User: The target is a DUF111 family protein from Chloroflexota, possibly just one domain of it: MTGWGHANIEADPGALVRRATQGDADPERILLVVRRVEDGAILLARWPDAPQPMLLSLDTPHPDEGFEDGIARVLRARFSVIAHTPRLHAERLPVRMRHQVKGSDTTGFLRVAAVEVSGEPAPDGALAGIDALPAHEAARALSTDLERRALALGLDLLG

The starting design is a 70-residue minibinder: MKYLKEYDFEGRTVRVYVSAGGFLRFRYADDGRLLTEEEVEEFLENVDDDDFDDFFWEFDEKNKVIKIIR

Predicted structure:
């Protein structure tokens, strides 16, 4: 693990907030429910100094990158695993949204994708680790109702 | 988590703490009490600082932090 994340925090704490909140108001942000084919474990990301593990999300796609390719890129980069064909749930989840523009709508929507992966997970330099948990333990480890609902939708997709 | 900044909020000072994973924690400077979910929601709706861009968020009641959904 490199010291890049810690150096950024110490040098400019405001840059960390901007990065954490750096966001296009992309209406189709997607939470990823990742299941390892070898044993059915749900993979969750542990970020440095985070109290609980969390689901990965699909960040802004590269130009001309489709949904499937974006998921494969993120999972290869963050978890060093090989993604199989993902499925996208039809249901949208309401989520609270903060806008800089006062008076803007404070509700956004997320989608959930489920994807099976192969390989032994290894975190990139930004993560503190990866938890591989049976689905019921993953549900308990997630600390927000939003993520638990996303997990449930993803499991419904995967069967 | 690292201290980020202080803000005026409803006649008190709020200290904001941030982590690399996109977690924020909010405390009143005078007594150290964590803001409640309702107070955090009001704070985020009214804070006037370019450091707070557009983002999706969820409140973690157990740990009294915001998770930013990027």
């Amino acid at each position: 693990m490199t010291g890049w994340g810690h150096a950024n925090i110490e040098a400019d704490p405001g840059a960390l907030v901007r990065r954490a909140t750096q966001g296009d108001a992309d209406p189709e942000r997607i939470l990823l429910v990742v299941r390892r084919v070898e044993d059915g474990a749900i993979l969750l990301a542990r970020w440095p100094d985070a109290p609980q593990p969390m689901l990965l999300s699909l960040d802004t796609p590269h130009p001309d990158e489709g949904f499937e390719d974006g998921i494969a890129r993120v999972l290869r980069a963050r978890f060093s695993v090989i993604a199989h064909t993902p499925r996208l749930h039809a249901e949208r989840l309401p989520v609270r949204m903060r806008h800089q523009v006062k008076g803007s709508d404070t509700t956004g929507f997320l989608r959930v994708a489920a994807v099976e992966v192969s390989g032994e997970p290894a975190p990139d330099g930004a993560l503190a680790g990866i938890d591989a948990l049976p689905a019921h333990e993953a549900a308990r480890a997630l600390s927000t109702d939003l993520e638990r609902r996303a997990l449930a939708l993803g499991l419904d997709l995967l069967g | 988590m690292k201290y980020l900044k202080e803000y005026d909020f409803e006649g008190r000072t709020v200290r904001v703490y941030v982590s690399a994973g996109g977690f924020l924690r909010f405390r009143y400077a005078d007594d150290g009490r964590l803001l409640t979910e309702e107070e955090v929601e009001e704070f985020l709706e009214n804070v006037d600082d370019d450091d707070f861009d557009d983002f999706f968020w969820e409140f973690d009641e157990k740990n009294k932090v915001i998770k930013i959904i990027r």

Where does it sit?

Expert: Every structure and outcome here is a computed prediction, with no assay behind it. The binder's fourth strand pairs with a target strand, F55 and W57 making backbone hydrogen bonds to target R98 and R96. Between them, binder F56 rests against target R29, V95, M97, G108 and L110. The binder's E37, E41 and E58 form salt bridges with target R96. We compare each variant with the template, meaning the best design so far.

User: Binder I68, in the fifth strand, lies against target A20 and T21. Is binding predicted to be better with I68E?

Expert: No, worse. The variant has no reliable placement on the target. Putting a charge where a hydrophobic side chain was packed probably costs hydration without enough in return.

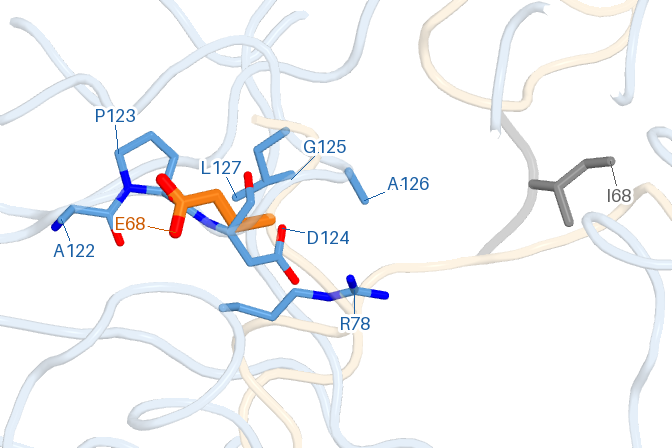
I68E laid onto the template's pose near target R78 and A126, with the old side chain gray, the new one orange and target residues blue. Only one of the repeated predictions is pictured each time, with dashes for its possible hydrogen bonds; the description keeps to bonds found in a majority of the models.

User: Take F23W, D53V, D60E and R70E together. Strand residue F23 contacts target A50, P51 and M54, and loop residue D53 grazes target T21, R98 and Q100. D60 hydrogen-bonds to target S143, and R70's backbone to target R29. I need a binder at least as good as the template. Does this clear that bar?

Expert: No, it is predicted to fall short, and its position is uncertain. A larger ring, a branched loop residue, a longer acid or a reversed charge could each be responsible.

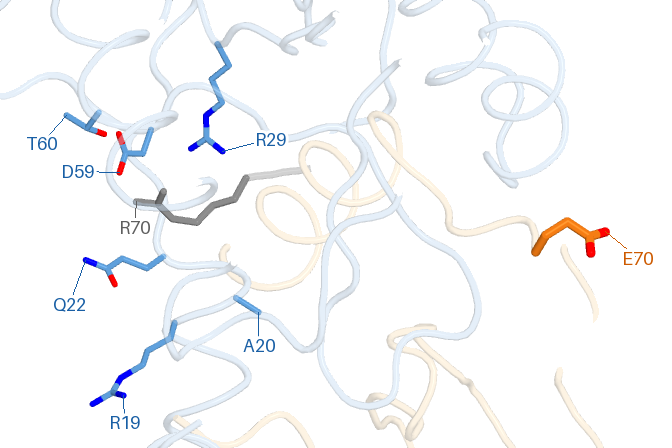
R70E laid onto the template's pose near target R19, R29 and D59.

User: V47, in a binder loop, hydrogen-bonds to target R98 through its backbone. Is V47A a stronger binder in the predictions?

Expert: No, equivalent, so the template stays. Alanine keeps that bond, which needs no particular side chain. Elsewhere, binder L4 gains target L16, while K2 loses target E10 and I68 loses target A20.

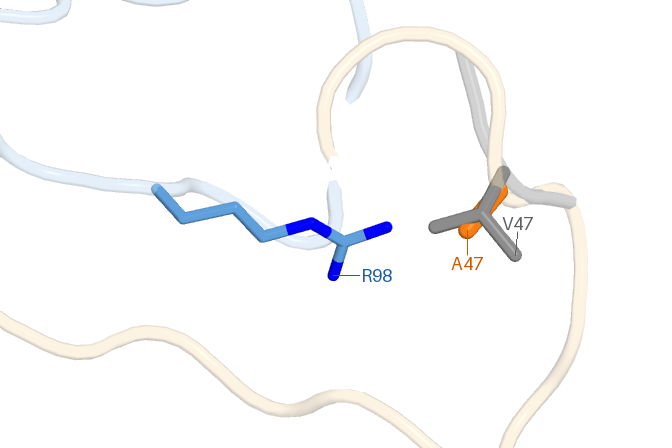
V47A beside target R98.

User: Binder F55 pairs with target R98 and nestles against it and T21. Does F55W weaken or strengthen binding?

Expert: The prediction is that it weakens it, leaving no dependable pose. Tryptophan is still aromatic, but its larger ring may not fit while the strands stay paired.

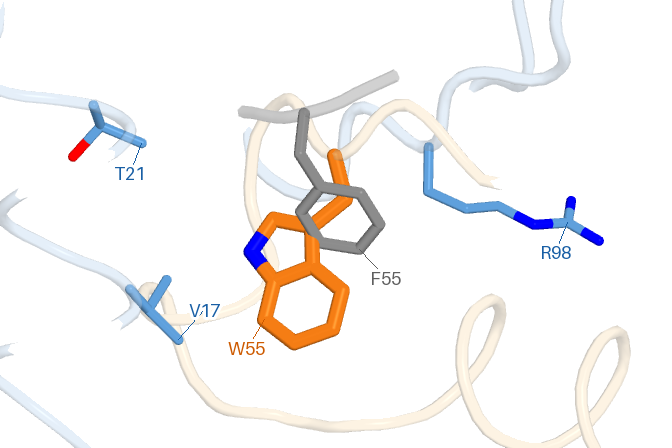
F55W among target V17, T21 and R98.

User: Now E37F, E41R, D53E and R70H. The helix glutamates both pair with target R96, D53 sits lightly by target R98, and R70's backbone bonds to target R29. Tell me if this compromises binding.

Expert: Yes, predicted binding is compromised, and no clear arrangement emerges. Removing both acids and putting a positive charge near target R96 is a plausible cause, though the other mutations may contribute.

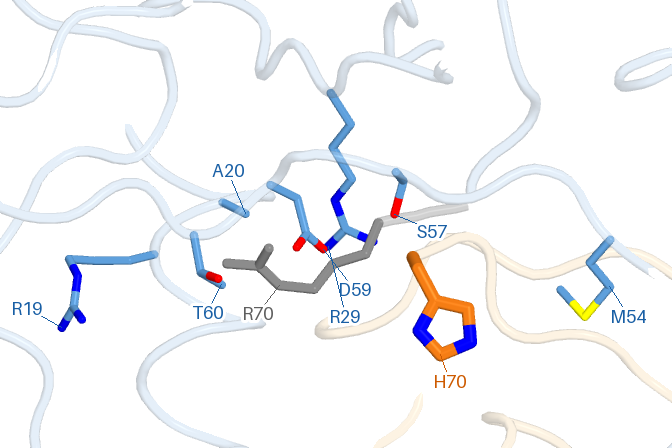
R70H near target R19, R29 and D59.

User: What about D53G with K67R? D53 only brushes the target. K67, in the fifth strand, hydrogen-bonds to target S143, touches T144 and forms a salt bridge with E147. Is modelled binding better?

Expert: Yes, better, and this becomes the template. G53's backbone hydrogen-bonds to target T21 and R98. R67 keeps the E147 bridge and trades its other contacts for target M54. Binder D50 gains a salt bridge with target R98, V47's backbone switches to target K102, and K2 loses its salt bridge. Glycine may let the loop bend closer, and arginine offers a broader packing surface, but their contributions can't be separated.

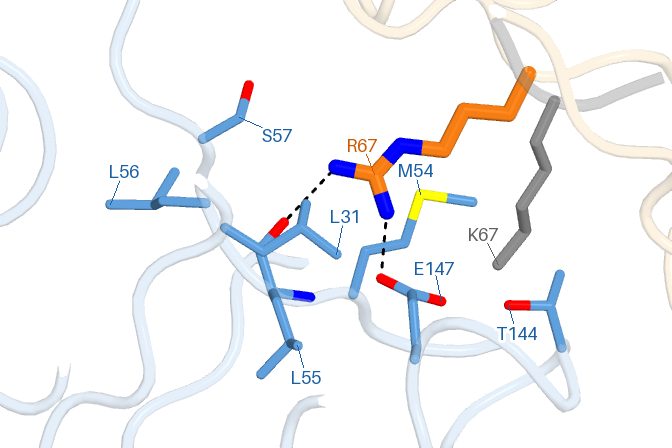
K67R near target M54, T144 and E147.

User: Binder loop residue D48 has no lasting target contact. Is D48E at least as good as the template?

Expert: Yes, it is predicted to match it, and the template is unchanged. The longer acid just reaches target K102, apparently too lightly to matter.

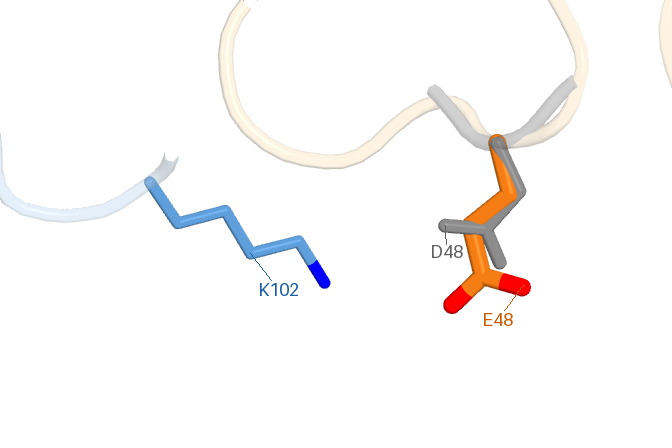
D48E near target K102.

User: Consider E37M with D54F. E37 lies against target R96 in a salt bridge. Loop residue D54 touches target H99 and hydrogen-bonds to the backbones of target G23 and Q100. Is this variant stronger?

Expert: No, it is predicted to be far weaker, with no trustworthy pose. Methionine cannot form a salt bridge, and phenylalanine's ring cannot replace aspartate's hydrogen bonding. Either loss could matter.

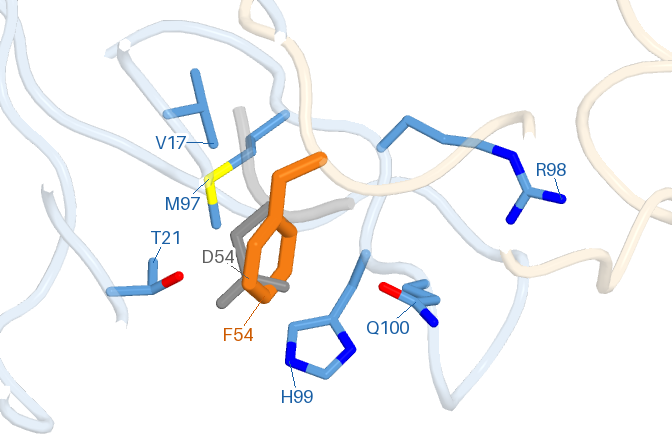
D54F near target M97, H99 and Q100.

User: Binder F23 now rests on target A50 and M54. Does F23Y weaken or strengthen binding?

Expert: Neither; predicted binding is steady, and the template keeps phenylalanine. Tyrosine holds those contacts and adds target P51, suggesting room for a hydroxyl. Binder I69 picks up target L146, F56 trades target G108 for A25, and G53 loses its bond to target T21.

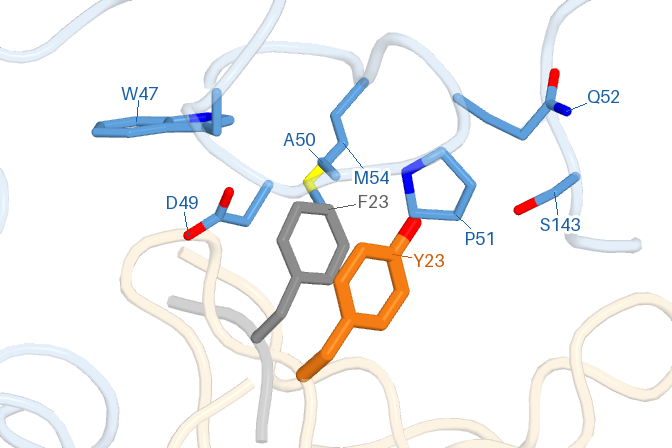
F23Y beside target A50, P51 and M54.

User: Here are A20V, D60A, K62P and I68M. Binder loop residue A20 skims target W47 and D49, and D60 contacts target S143 and T144. K62, also in a loop, bonds to the backbones of target R140 and L142, though it sits near the like charge of target R148. I68 touches target A20. Is binding compromised?

Expert: Yes, severely in the predictions, and the placement is unresolved. D60A and K62P remove hydrogen-bonding side chains, and proline might distort the loop, but no mutation is isolated.

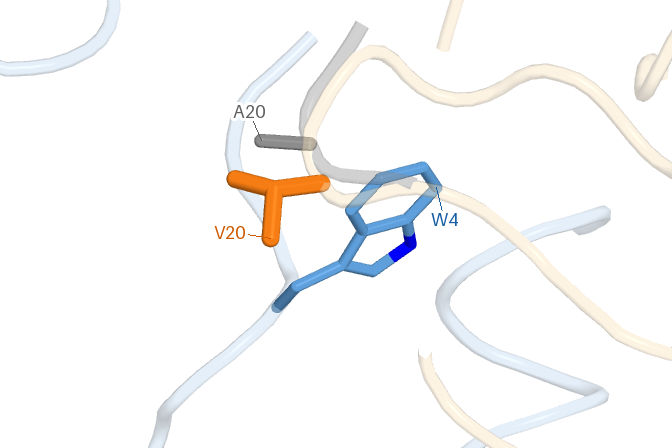
A20V laid onto the template's pose near target W4.

User: Binder S19 ends the second strand against target D49, and G21 in the following loop grazes target W47. Is binding better with S19G and G21D?

Expert: No, it is predicted to be far worse, with no convincing pose. Those modest contacts hardly explain it. The turn may need glycine at 21, or the new aspartate may repel target D49.

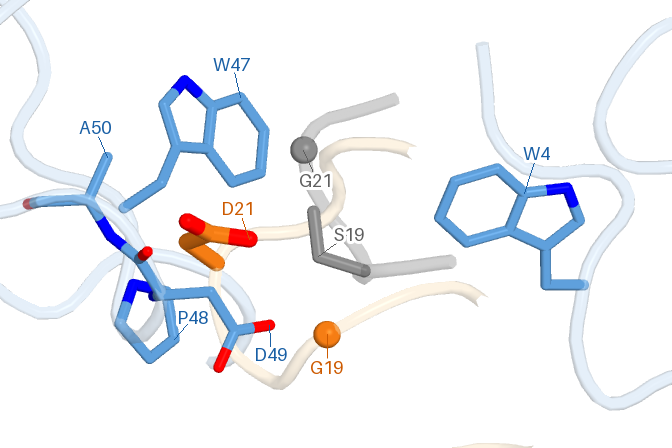
S19G and G21D laid onto the template's pose near target W47, P48 and D49.

User: Take Y7I, F23Y, W57H and I69V. First-strand Y7 makes no regular target contact, and F23 touches target A50 and M54. W57 pairs with target R96 and covers it and M97, while fifth-strand I69 meets target L110. Does this at least equal the template?

Expert: No, predicted binding falls far short, and no firm pose is found. F23Y was tolerated alone, so suspicion goes to the others. Smaller side chains at 57 and 69 may reduce interface packing, while Y7I could disturb the binder's fold.

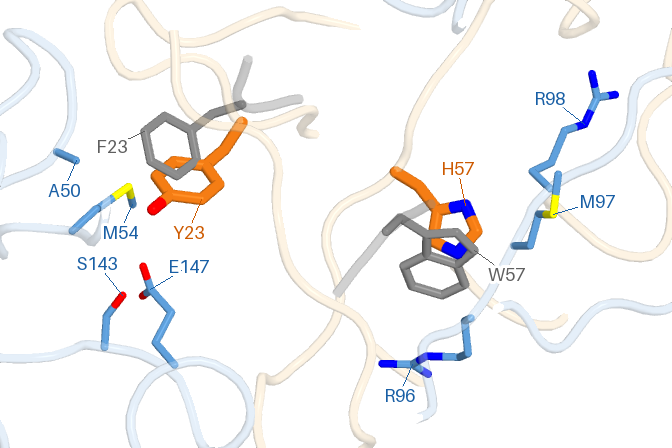
W57H and F23Y laid onto the template's pose near target A50, M54, R96 and M97.

User: Binder L4, in the first strand, touches target V17, and W57 still lies over target R96 and M97. Is L4W with W57D stronger?

Expert: No, much weaker by prediction, with its position in doubt. Aspartate loses tryptophan's broad surface and tends to suit strands poorly, although crowding from L4W is also possible.

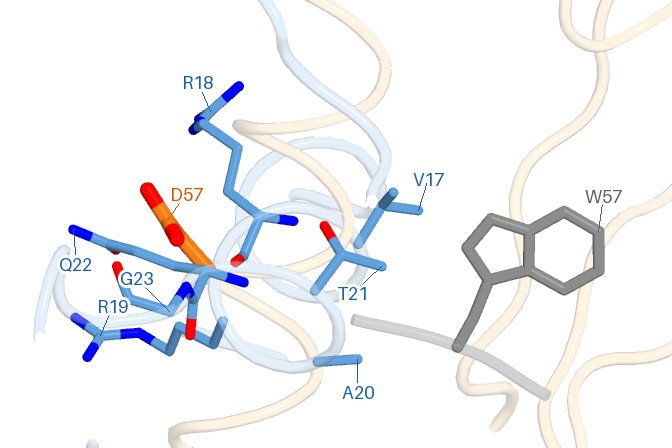
W57D laid onto the template's pose near target V17, R18 and T21.

User: Now L4I, D48E and I66V. L4 touches target V17, while D48 and fifth-strand I66 have no consistent target contact. Does this weaken or strengthen binding?

Expert: It strengthens predicted binding, and all three enter the template. I4 reaches target L16 as well as V17, while E48 and V66 stay clear of the target. Binder L24 gains target T21, and I69 gains target L146. D48E alone was neutral, so the branched, strand-favoring residues at 4 and 66 seem likelier contributors.

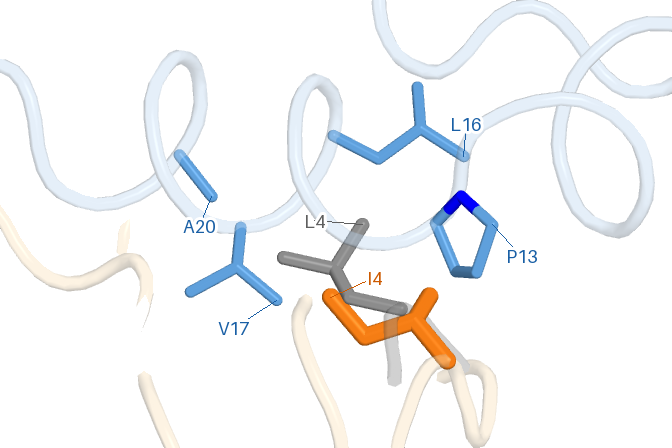
L4I beside target P13, L16 and V17.

User: What about V47R, F55L and I69A? V47's backbone bonds to target K102, and F55 sits against target T21 and R98. I69 contacts target L110 and L146, with a backbone bond to target R29. Is binding compromised?

Expert: Yes, predicted binding drops sharply, and there is no credible pose. Shrinking F55 and I69 probably removes useful packing, and arginine adds positive charge near target K102. Any of these could contribute.

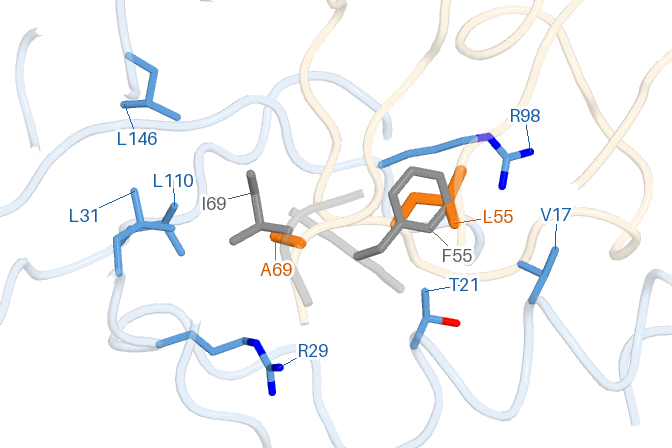
F55L and I69A laid onto the template's pose near target T21, R98, L110 and L146.

User: Consider L24A, F52L, F59H and V65I. Third-strand L24 touches target T21. Loop residue F52 lies against target V17, T21 and R98, with a backbone bond to R98. Fourth-strand F59 brushes target R96 and T144, and fifth-strand V65 makes no stable target contact. Is binding better?

Expert: Yes, it is predicted to be better, and all four carry forward. The binder shifts. A24 loses contact, L52 only grazes target R98 and Q100, H59 skims target R96, and I65 meets target P51. Binder L44 now rests on target R98 and D50 hydrogen-bonds to target Q100, while I4 and K5 leave the target's P13 to V17 stretch. Smaller side chains may allow a better seating, but no single mutation can take the credit.

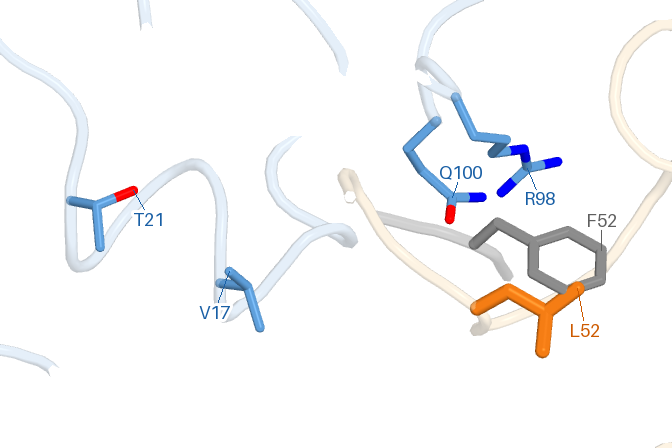
F52L near target V17, T21, R98 and Q100.

User: Binder loop residue A20 lightly touches target W47. Is A20E at least as good as the template?

Expert: Yes, it is predicted to surpass it and is kept. Glutamate lies against target W47 and forms a salt bridge with target R78. Its methylenes probably provide packing while carrying the charge out to the arginine.

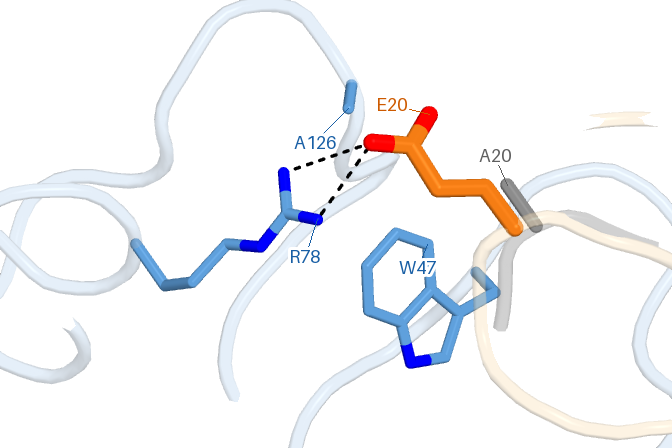
A20E beside target W47, R78 and A126.

User: Which design is best overall?

Expert: That last variant, which has a confidently modelled interface and is predicted to bind far better than the start. It carries L4I, A20E, L24A, D48E, F52L, D53G, F59H, V65I, I66V and K67R: MKYIKEYDFEGRTVRVYVSEGGFARFRYADDGRLLTEEEVEEFLENVEDDDLGDFFWEHDEKNKIVRIIR

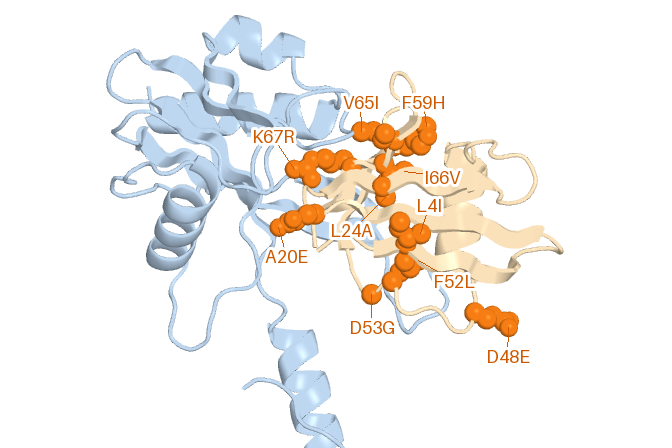
The final complex, with the target pale blue, the binder pale orange and side chains that differ from the start as orange spheres.

User: What does this target want from a binder?

Expert: The predictions favor a strand paired with target R96 to R98, carrying F55, F56 and W57. Binder F56 and I69 supply hydrophobic packing around target L110, and phenylalanine or tyrosine at 23 covers target A50 and M54.

Around that core they favor complementary charges: binder E37 and E41 for target R96, D50 for target R98, E20 for target R78, and R67 for target E147. Binder G53 and D54 provide hydrogen bonds near target Q100. Alanine is tolerated at binder position 47, and either acid at 48.

They disfavor tryptophan at 55 and glutamate at 68. More tentatively, since these changes came in groups, they argue against shrinking W57 or I69, removing the acids at 37, 41, 54 or 60, and pairing S19G with G21D.